Q: The target is ADP-ribose pyrophosphatase from the Terrabacteria group: MRAGVGAIVVDGGRVLLLRRNKEPEAGLWGIQGGAVEFGETVEAAARRELEEELGVGCEIVGLLGVTDHILPEEGAHWVSPVFLAKIGPGGTPRNAEPEKHSEIGWFDLDGLPEGVTLPTRSAVTLLRERRERKDRADARDGRGL

The starting minibinder is: MSSDEKPVSGELYPKEEAEKVIREFAKELGRDPEEFVEMAKKNGLIKRLRRGGKIYYVAFIEQGDNVFILIVEEDADEEEEEEEEQ

The two are predicted to dock like this:
Amino acid sequence: MRAGVGAIVVDGGRVLLLRRNKEPEAGLWGIQGGAVEFGETVEAAARRELEEELGVGCEIVGLLGVTDHILPEEGAHWVSPVFLAKIGPGGTPRNAEPEKHSEIGWFDLDGLPEGVTLPTRSAVTLLRERRERKDRADARDGRGL
Amino acid sequence: MSSDEKPVSGELYPKEEAEKVIREFAKELGRDPEEFVEMAKKNGLIKRLRRGGKIYYVAFIEQGDNVFILIVEEDADEEEEEEEEQ
């Protein structure tokens, strides 16, 4: 299988991660995601996965990028769109699938846990690049903080 | 909210429908439909295809009896005009 979908939830400079219980990458912290099911779009799949994993509705902000990963252990080449998301109004995220994940946590982008999944590394990179582009654009327009 | 959200089209199709989706997209780009389908199948992911001030990512990924089709359009802030690859 070579296609997936990912979503990274952000709030106030922090990202929401779940600690994996199962291989591959058991014990590592990761973004939310999974397979696209027949009959849904990638954005709908991302929203569904977020609600299943976090127990709350989420808002898709937009696409961060398309990740293109080669996993030598699996002999696989993965292609996954990765979305930026926010918790819906009044929502409180939780570990809604405790058989799949052992912990949930918010982490500053400057203080990520030592062990993160490969998709999480890529999503954080894309998120940082998006913020840098926005910061440069705001500076040019005089709209910076 | 997101001010520059771009169109994203991605889902699983039966194989016959997947090729029709890619053929129609190729026609929109002014590309030969059959050559484009073969290129998409060969590469699995076509990256940074430039057309008319846009950049596209096109995935054609077989998954059992279905095909995952992803089409992502971005604006080309660093404009590099690319007419044809033929």
């Amino acid at each position: 299988m070579r296609a997936g979908v990912g979503a990274i939830v952000v709030d106030g400079g922090r990202v929401l991660l779940l600690r994996r219980n199962k291989e591959p990458e058991a014990g590592l912290w990761g973004i939310q995601g999974g397979a696209v099911e027949f009959g849904e779009t990638v954005e709908a799949a991302a929203r569904r996965e977020l609600e299943e994993e976090l127990g709350v509705g989420c808002e898709i902000v937009g696409l961060l990028g398309v990740t293109d990963h080669i996993l030598p252990e699996e002999g696989a080449h993965w292609v996954s769109p990765v979305f930026l998301a926010k918790i819906g109004p009044g929502g409180t995220p939780r570990n809604a699938e405790p058989e799949k994940h052992s912990e949930i946590g918010w982490f500053d982008l400057d203080g990520l846990p030592e062990g993160v999944t490969l998709p999480t590394r890529s999503a954080v990179t894309l998120l940082r690049e998006r913020r840098e582009r926005k910061d440069r654009a705001d500076a040019r327009d005089g709209r910076g903080l | 909210m997101s001010s520059d959200e771009k169109p994203v089209s991605g889902e699983l199709y039966p194989k016959e429908e997947a090729e029709k989706v890619i053929r129609e997209f190729a026609k929109e780009l002014g590309r030969d439909p059959e050559e484009f389908v073969e290129m998409a199948k060969k590469n699995g992911l076509i990256k940074r295809l430039r057309r008319g001030g846009k950049i596209y990512y096109v995935a054609f990924i077989e998954q059992g009896d279905n095909v995952f089709i992803l089409i992502v359009e971005e604006d080309a802030d660093e404009e590099e005009e690319e007419e044809e690859e033929q």

A: Every structure and binding outcome here is computed, and none is measured.

Q: Is predicted binding up, down or flat after Glu11Gln and Glu80Asp?

A: Up, making this variant the incumbent. Binder residue 11 only grazes target Glu40 and Thr41, before and after, and loop residue 80 makes no lasting contact. Removing a negative charge near Glu40 might help, but the contacts don't explain the gain.

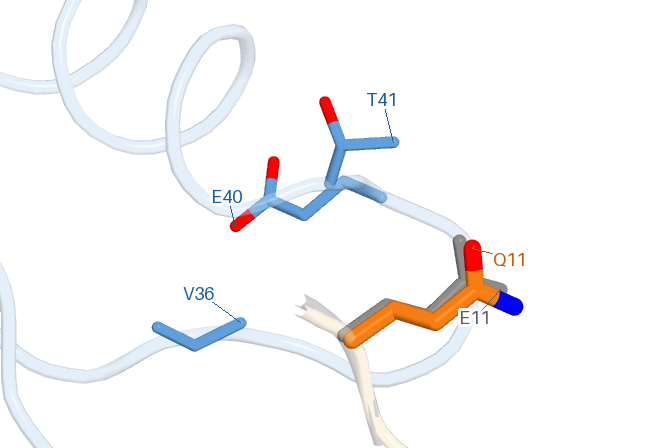
Glu11Gln beside target Glu40 and Thr41, with the old side chain gray, the new one orange and target residues blue. Here and below, any dashes link polar atoms that lie close in one sampled model; the text goes by what most predictions agree on, which may be fewer bonds.

Q: Do Glu5Pro, Gly10Asn and Leu12Trp leave predicted binding increased, decreased or unchanged?

A: Increased, so all three carry forward. Pro5 rests on target Leu63 and Leu64, nonpolar partners that glutamate did not engage. Asn10 keeps a hydrogen bond to the target's Val42 backbone and packs against Thr41 and Val42. Trp12 retains leucine's contacts with target Glu37 and Phe38, adding backbone hydrogen bonds to Glu37 and Glu40. The pose also shifts, and binder Asp4 forms a salt bridge with target Arg130, so the credit can't be divided.

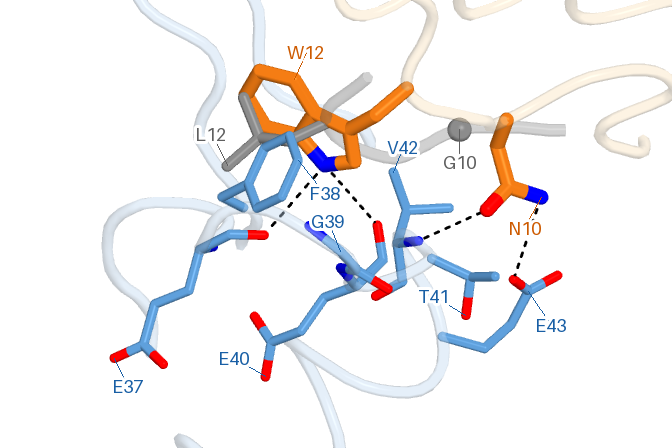
Leu12Trp and Gly10Asn along target Glu37 to Glu43.

Q: Are Pro5Glu and Gly44Asn expected to raise binding?

A: No, they lower it sharply, and no reliable pose emerges. Pro5's contact with target Leu63 and Leu64 is probably lost. Binder Gly44 only brushed target Met1, but its loop may need glycine's flexibility.

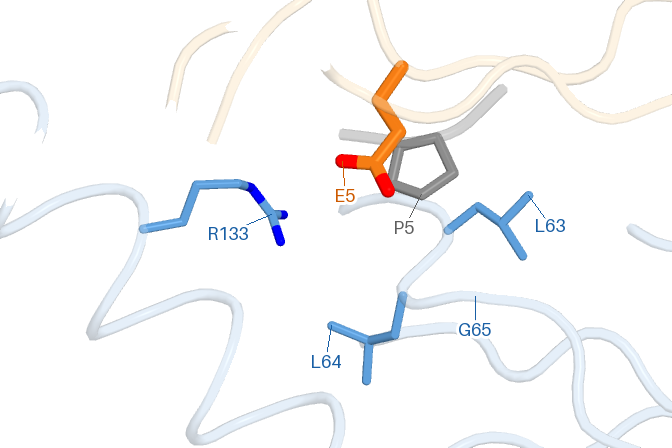
Pro5Glu near target Leu63 and Leu64, with the variant overlaid on the earlier pose.

Q: Which is predicted to bind more tightly, the incumbent or a variant with Lys6Pro, Gly44Asn and Val67Ile?

A: The incumbent, by far; the variant's placement is uncertain. Binder residues 6, 44 and 67 had little or no target contact. Gly44Asn recurs, making it a suspect, though proline could also disturb the first strand.

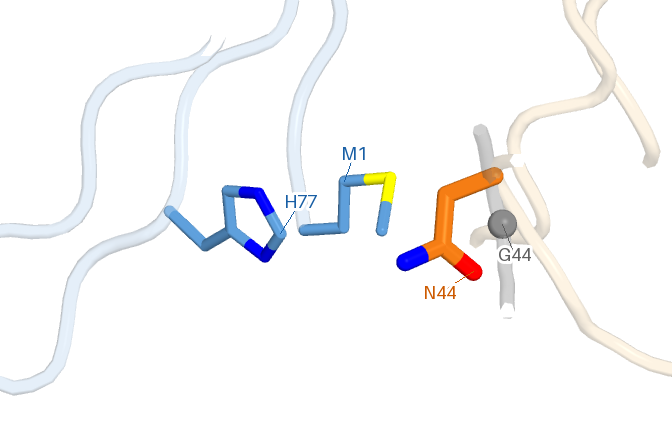
Gly44Asn near target Met1 and His77.

Q: With Asn10Gly and Leu45Gly, does modelled binding go up, down or stay flat?

A: Up, and this becomes the incumbent. Gly10 gives up asparagine's packing but bonds backbone to backbone with target Val42. Gly45 merely skims target Met1, whereas leucine in the starting design lay against Asp68 and Val79. Binder Trp12 moves its hydrogen bonding to the target's Val36 backbone, and Ser3 bonds to target Arg133. Smaller residues may let the binder settle better.

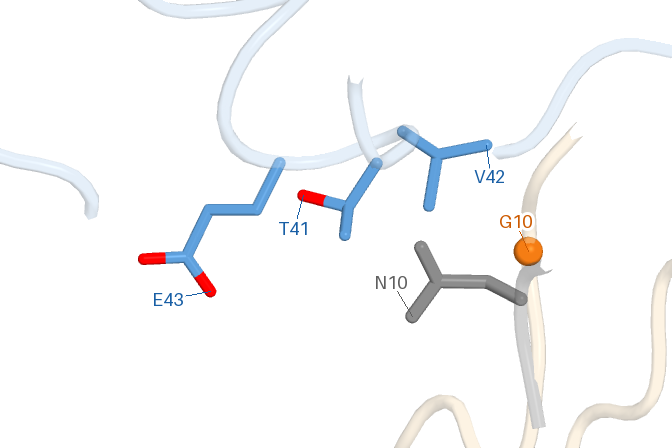
Asn10Gly beside target Thr41, Val42 and Glu43.

Q: How would you classify the predicted effect of Ser3Trp, Lys6Ala and Pro14Glu on binding?

A: Greatly decreased, with no trustworthy pose. Ser3 had hydrogen-bonded to target Arg133, Lys6 had grazed Leu63, and Pro14 had rested on Phe38. A charged glutamate is plausibly a poor partner for that aromatic ring, but any of the three could be responsible.

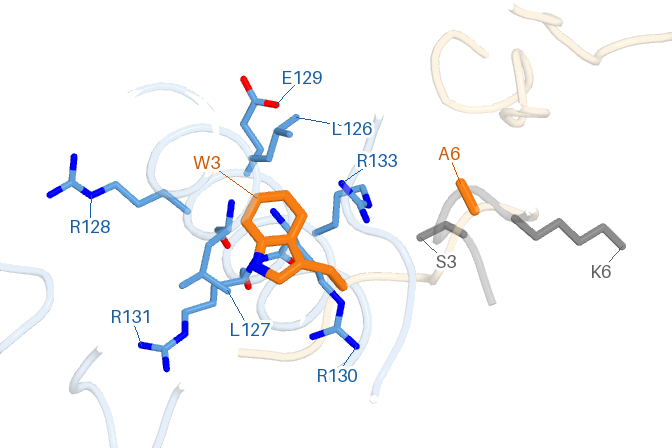
Ser3Trp and Lys6Ala near target Arg130 and Arg133, with the variant superimposed on the earlier pose.

Q: Do Pro5Val and Gln11Asn raise predicted binding?

A: They don't; it falls steeply. Val5 still touches target Leu63 and Leu64, and residue 11 stays marginal. However, binder Asp4 loses its salt bridges to target Arg130 and Arg133. Proline's rigidity may hold its neighbor in place.

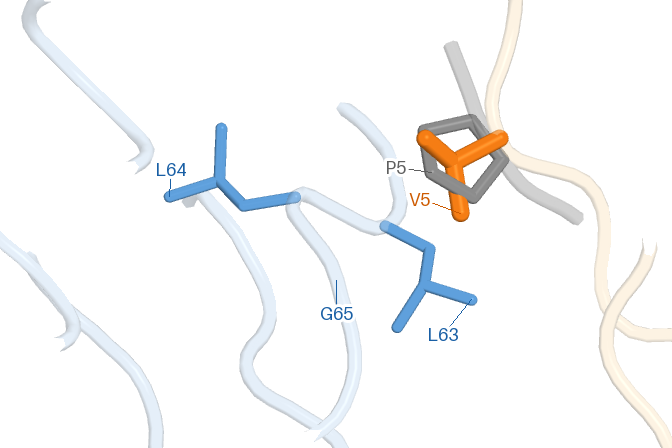
Pro5Val against target Leu63, Leu64 and Gly65.

Q: Compare the incumbent with a Gly10Phe, Tyr57His variant: which has tighter predicted binding?

A: The incumbent. Phe10 packs against target Val42, Leu63 and Pro81, but the backbone hydrogen bond to Val42 disappears. His57 touches target Val66 as tyrosine did, while binder Trp12 and Phe68 lose target Val36. The added bulk may hold the strand away.

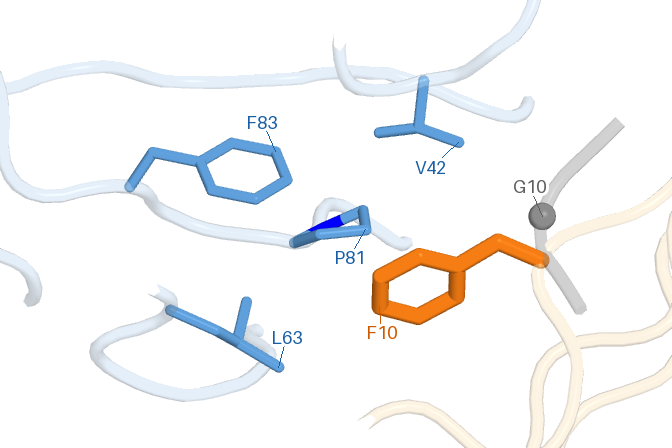
Gly10Phe among target Val42, Leu63, Pro81 and Phe83.

Q: Up, down or flat for computed binding after Phe60Trp and Leu70His?

A: Far down, and the complex can't be modelled confidently. Phe60 hardly reached target Met1, while Leu70 sat on Val66 and Pro81. Polar histidine probably suits that greasy patch poorly, though tryptophan could also upset the binder's fold.

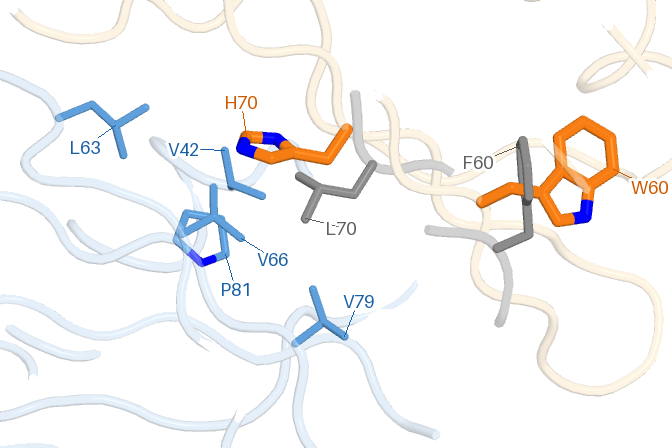
Leu70His and Phe60Trp, with target Val66, Val79 and Pro81.

Q: Is expected binding increased, decreased or unchanged by Trp12Leu and Ile61Val?

A: Increased, giving a new incumbent. Leu12 keeps target Glu37 and Phe38 but relinquishes Ala3 and Val36. Val61 keeps target Met1, Arg2 and Val79 but also leaves Ala3. Binder Gln63 now packs against target Arg2 and hydrogen-bonds to the Ala3 backbone, perhaps because the smaller side chains make room.

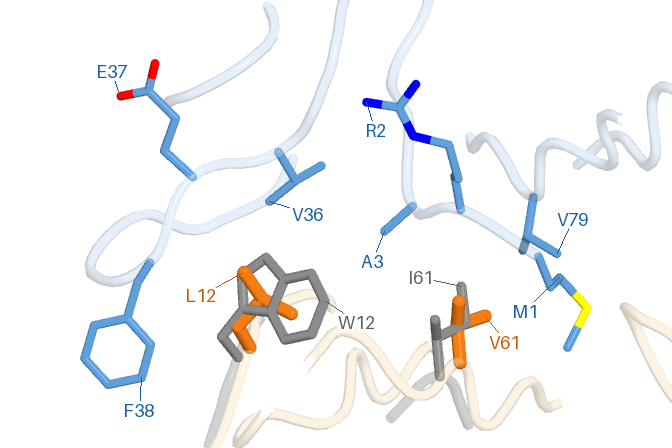
Ile61Val and Trp12Leu near target Arg2, Ala3, Glu37 and Phe38.

Q: Does the model have Gly10Ala and Ile46Val raising binding?

A: No, they lower it. Ala10 touches target Val42 but loses the backbone hydrogen bond, as phenylalanine did. Val46 keeps isoleucine's backbone bond to target Asp68 and its packing against Val66, Asp68 and Val79, but no longer reaches Thr67. Either loss could matter.

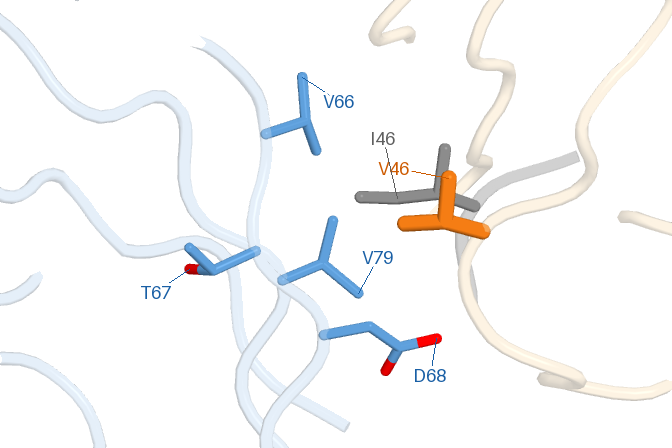
Ile46Val against target Val66, Thr67, Asp68 and Val79.

Q: Which should bind more tightly in the predictions, a Tyr13Trp, Ala59Val variant or the incumbent?

A: The incumbent. Residue 13 barely meets target Phe38 either way. Val59 gains packing against target Val79, but binder Val61 loses it, Tyr57 leaves target Val66, and Ile46 loses its bond to target Asp68. The larger valine may crowd its neighbors.

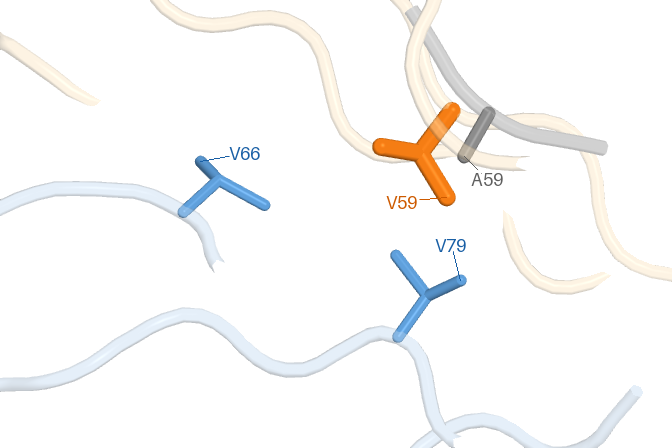
Ala59Val near target Val66 and Val79.

Q: After Ile46Phe and Ala59Pro, is predicted binding up, down or flat?

A: Down, by a wide margin. Phe46 holds none of isoleucine's contacts with target Val66 to Asp68 or Val79. Pro59 presses on Val79, which alanine only grazed, but it removes a backbone NH from a strand. Both an oversized ring and a distorted strand are plausible causes.

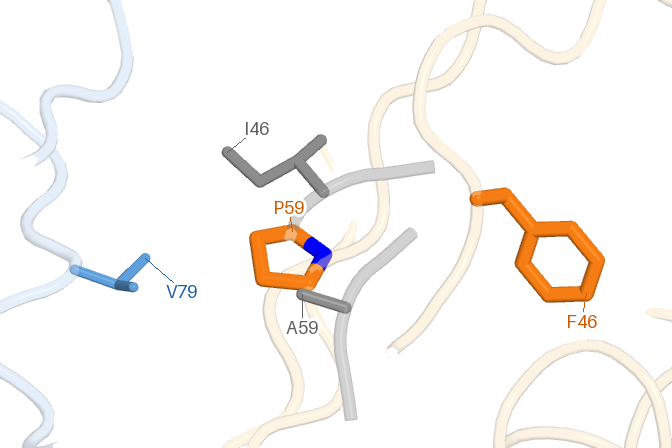
Ile46Phe and Ala59Pro near target Val79, with the old binder overlaid on the new pose.

Q: Classify predicted binding with Asn66Thr, Phe68Tyr and Val72Ala: increased, decreased or unchanged?

A: Decreased. Binder Thr66 still meets target Phe38, though Pro14 no longer does. Tyr68 keeps target Ala3 and Val42 but trades Val36 for Val79. Ala72 scarcely reaches target Leu63 and Val66, which valine covered, so the nonpolar fit probably loosens.

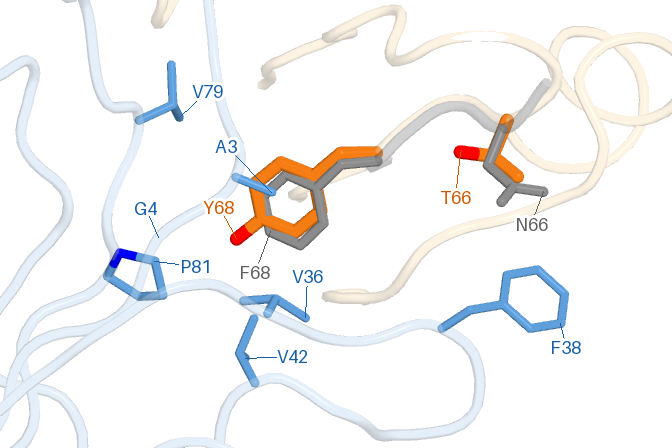
Phe68Tyr and Asn66Thr near target Ala3, Val36, Phe38 and Val42.

Q: Are Val72Ala and Glu82Ile predicted to raise binding?

A: No, they cut it heavily. Ala72 again falls short of target Leu63 and Val66, and residue 82 makes no stable contact in either form. Binder Pro5 also leaves target Leu63 and Leu64, and Asp4 loses target Arg133. Two setbacks implicate Val72Ala without isolating it.

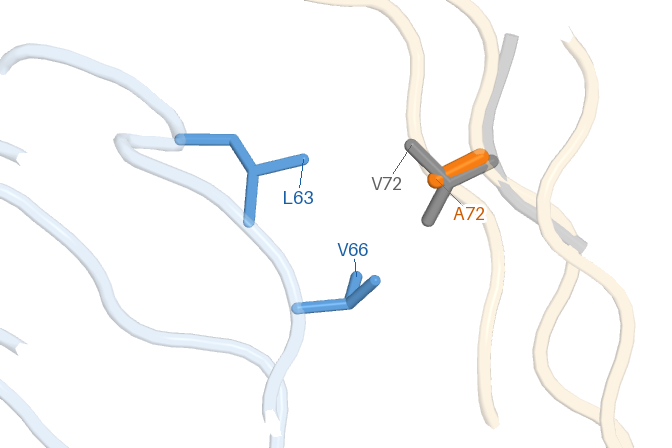
Val72Ala facing target Leu63 and Val66.

Q: Between the incumbent and a Tyr57Trp, Leu70Met variant, which has stronger modelled binding?

A: The incumbent, by a long way; the variant has no dependable pose. Tyr57 and Leu70 both lay on target Val66, with Leu70 also touching Pro81. The replacements are hydrophobic, so shape may matter as much as greasiness.

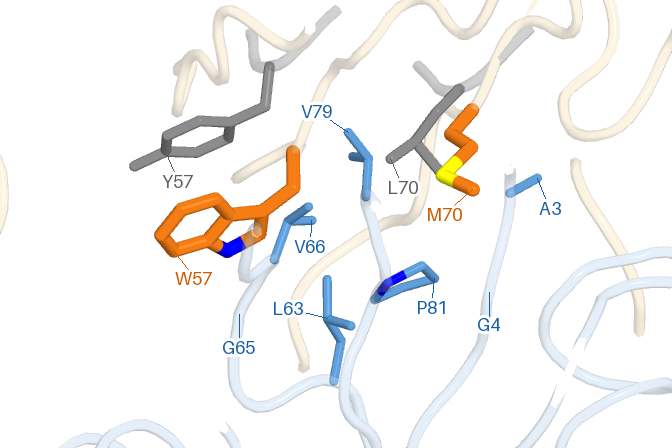
Leu70Met and Tyr57Trp around target Val66 and Pro81.

Q: Which design is best overall?

A: The Trp12Leu, Ile61Val variant, which has a confidently modelled interface and far better predicted binding than the start. Its net mutations are Glu5Pro, Glu11Gln, Leu45Gly, Ile61Val and Glu80Asp.

Its sequence is: MSSDPKPVSGQLYPKEEAEKVIREFAKELGRDPEEFVEMAKKNGGIKRLRRGGKIYYVAFVEQGDNVFILIVEEDADEEDEEEEEQ

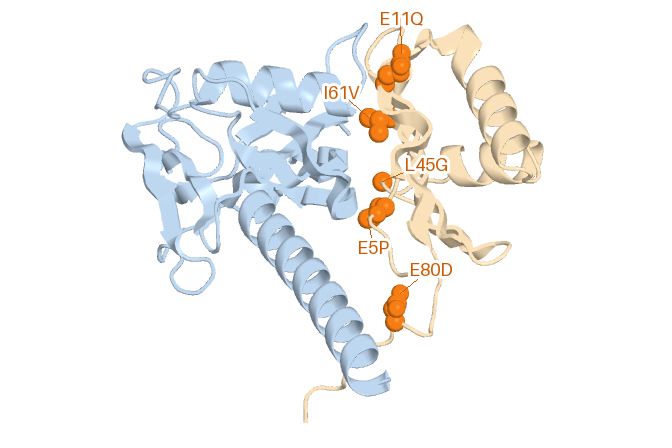
The final complex, with the target pale blue, the binder pale orange and side chains differing from the start as orange spheres.

Q: What does this target want from a binder?

A: The predictions favor closely fitting nonpolar side chains over the target's strands. Binder Ile46, Tyr57, Leu70 and Val72 surround target Val66, Val61 meets Val79, and Phe68 covers Ala3, Val36 and Val42. Binder Leu12, Pro14 and Asn66 rest on target Phe38.

They also favor backbone hydrogen bonds: binder Gly10 to target Val42, Ile46 to Asp68, and Gln63 to Ala3. At the binder's N-terminus, rigid Pro5 suits target Leu63 and Leu64, beside an acidic Asp4 that pairs with Arg130 and Arg133.

Because mutations came in groups, the cautions are inferences. Avoid replacing binder Pro5, Gly44, Ile46 or Leu70, shrinking Val72, enlarging Ala59, or losing the backbone bond at position 10. Extra bulk and extra contact do not reliably improve predicted binding.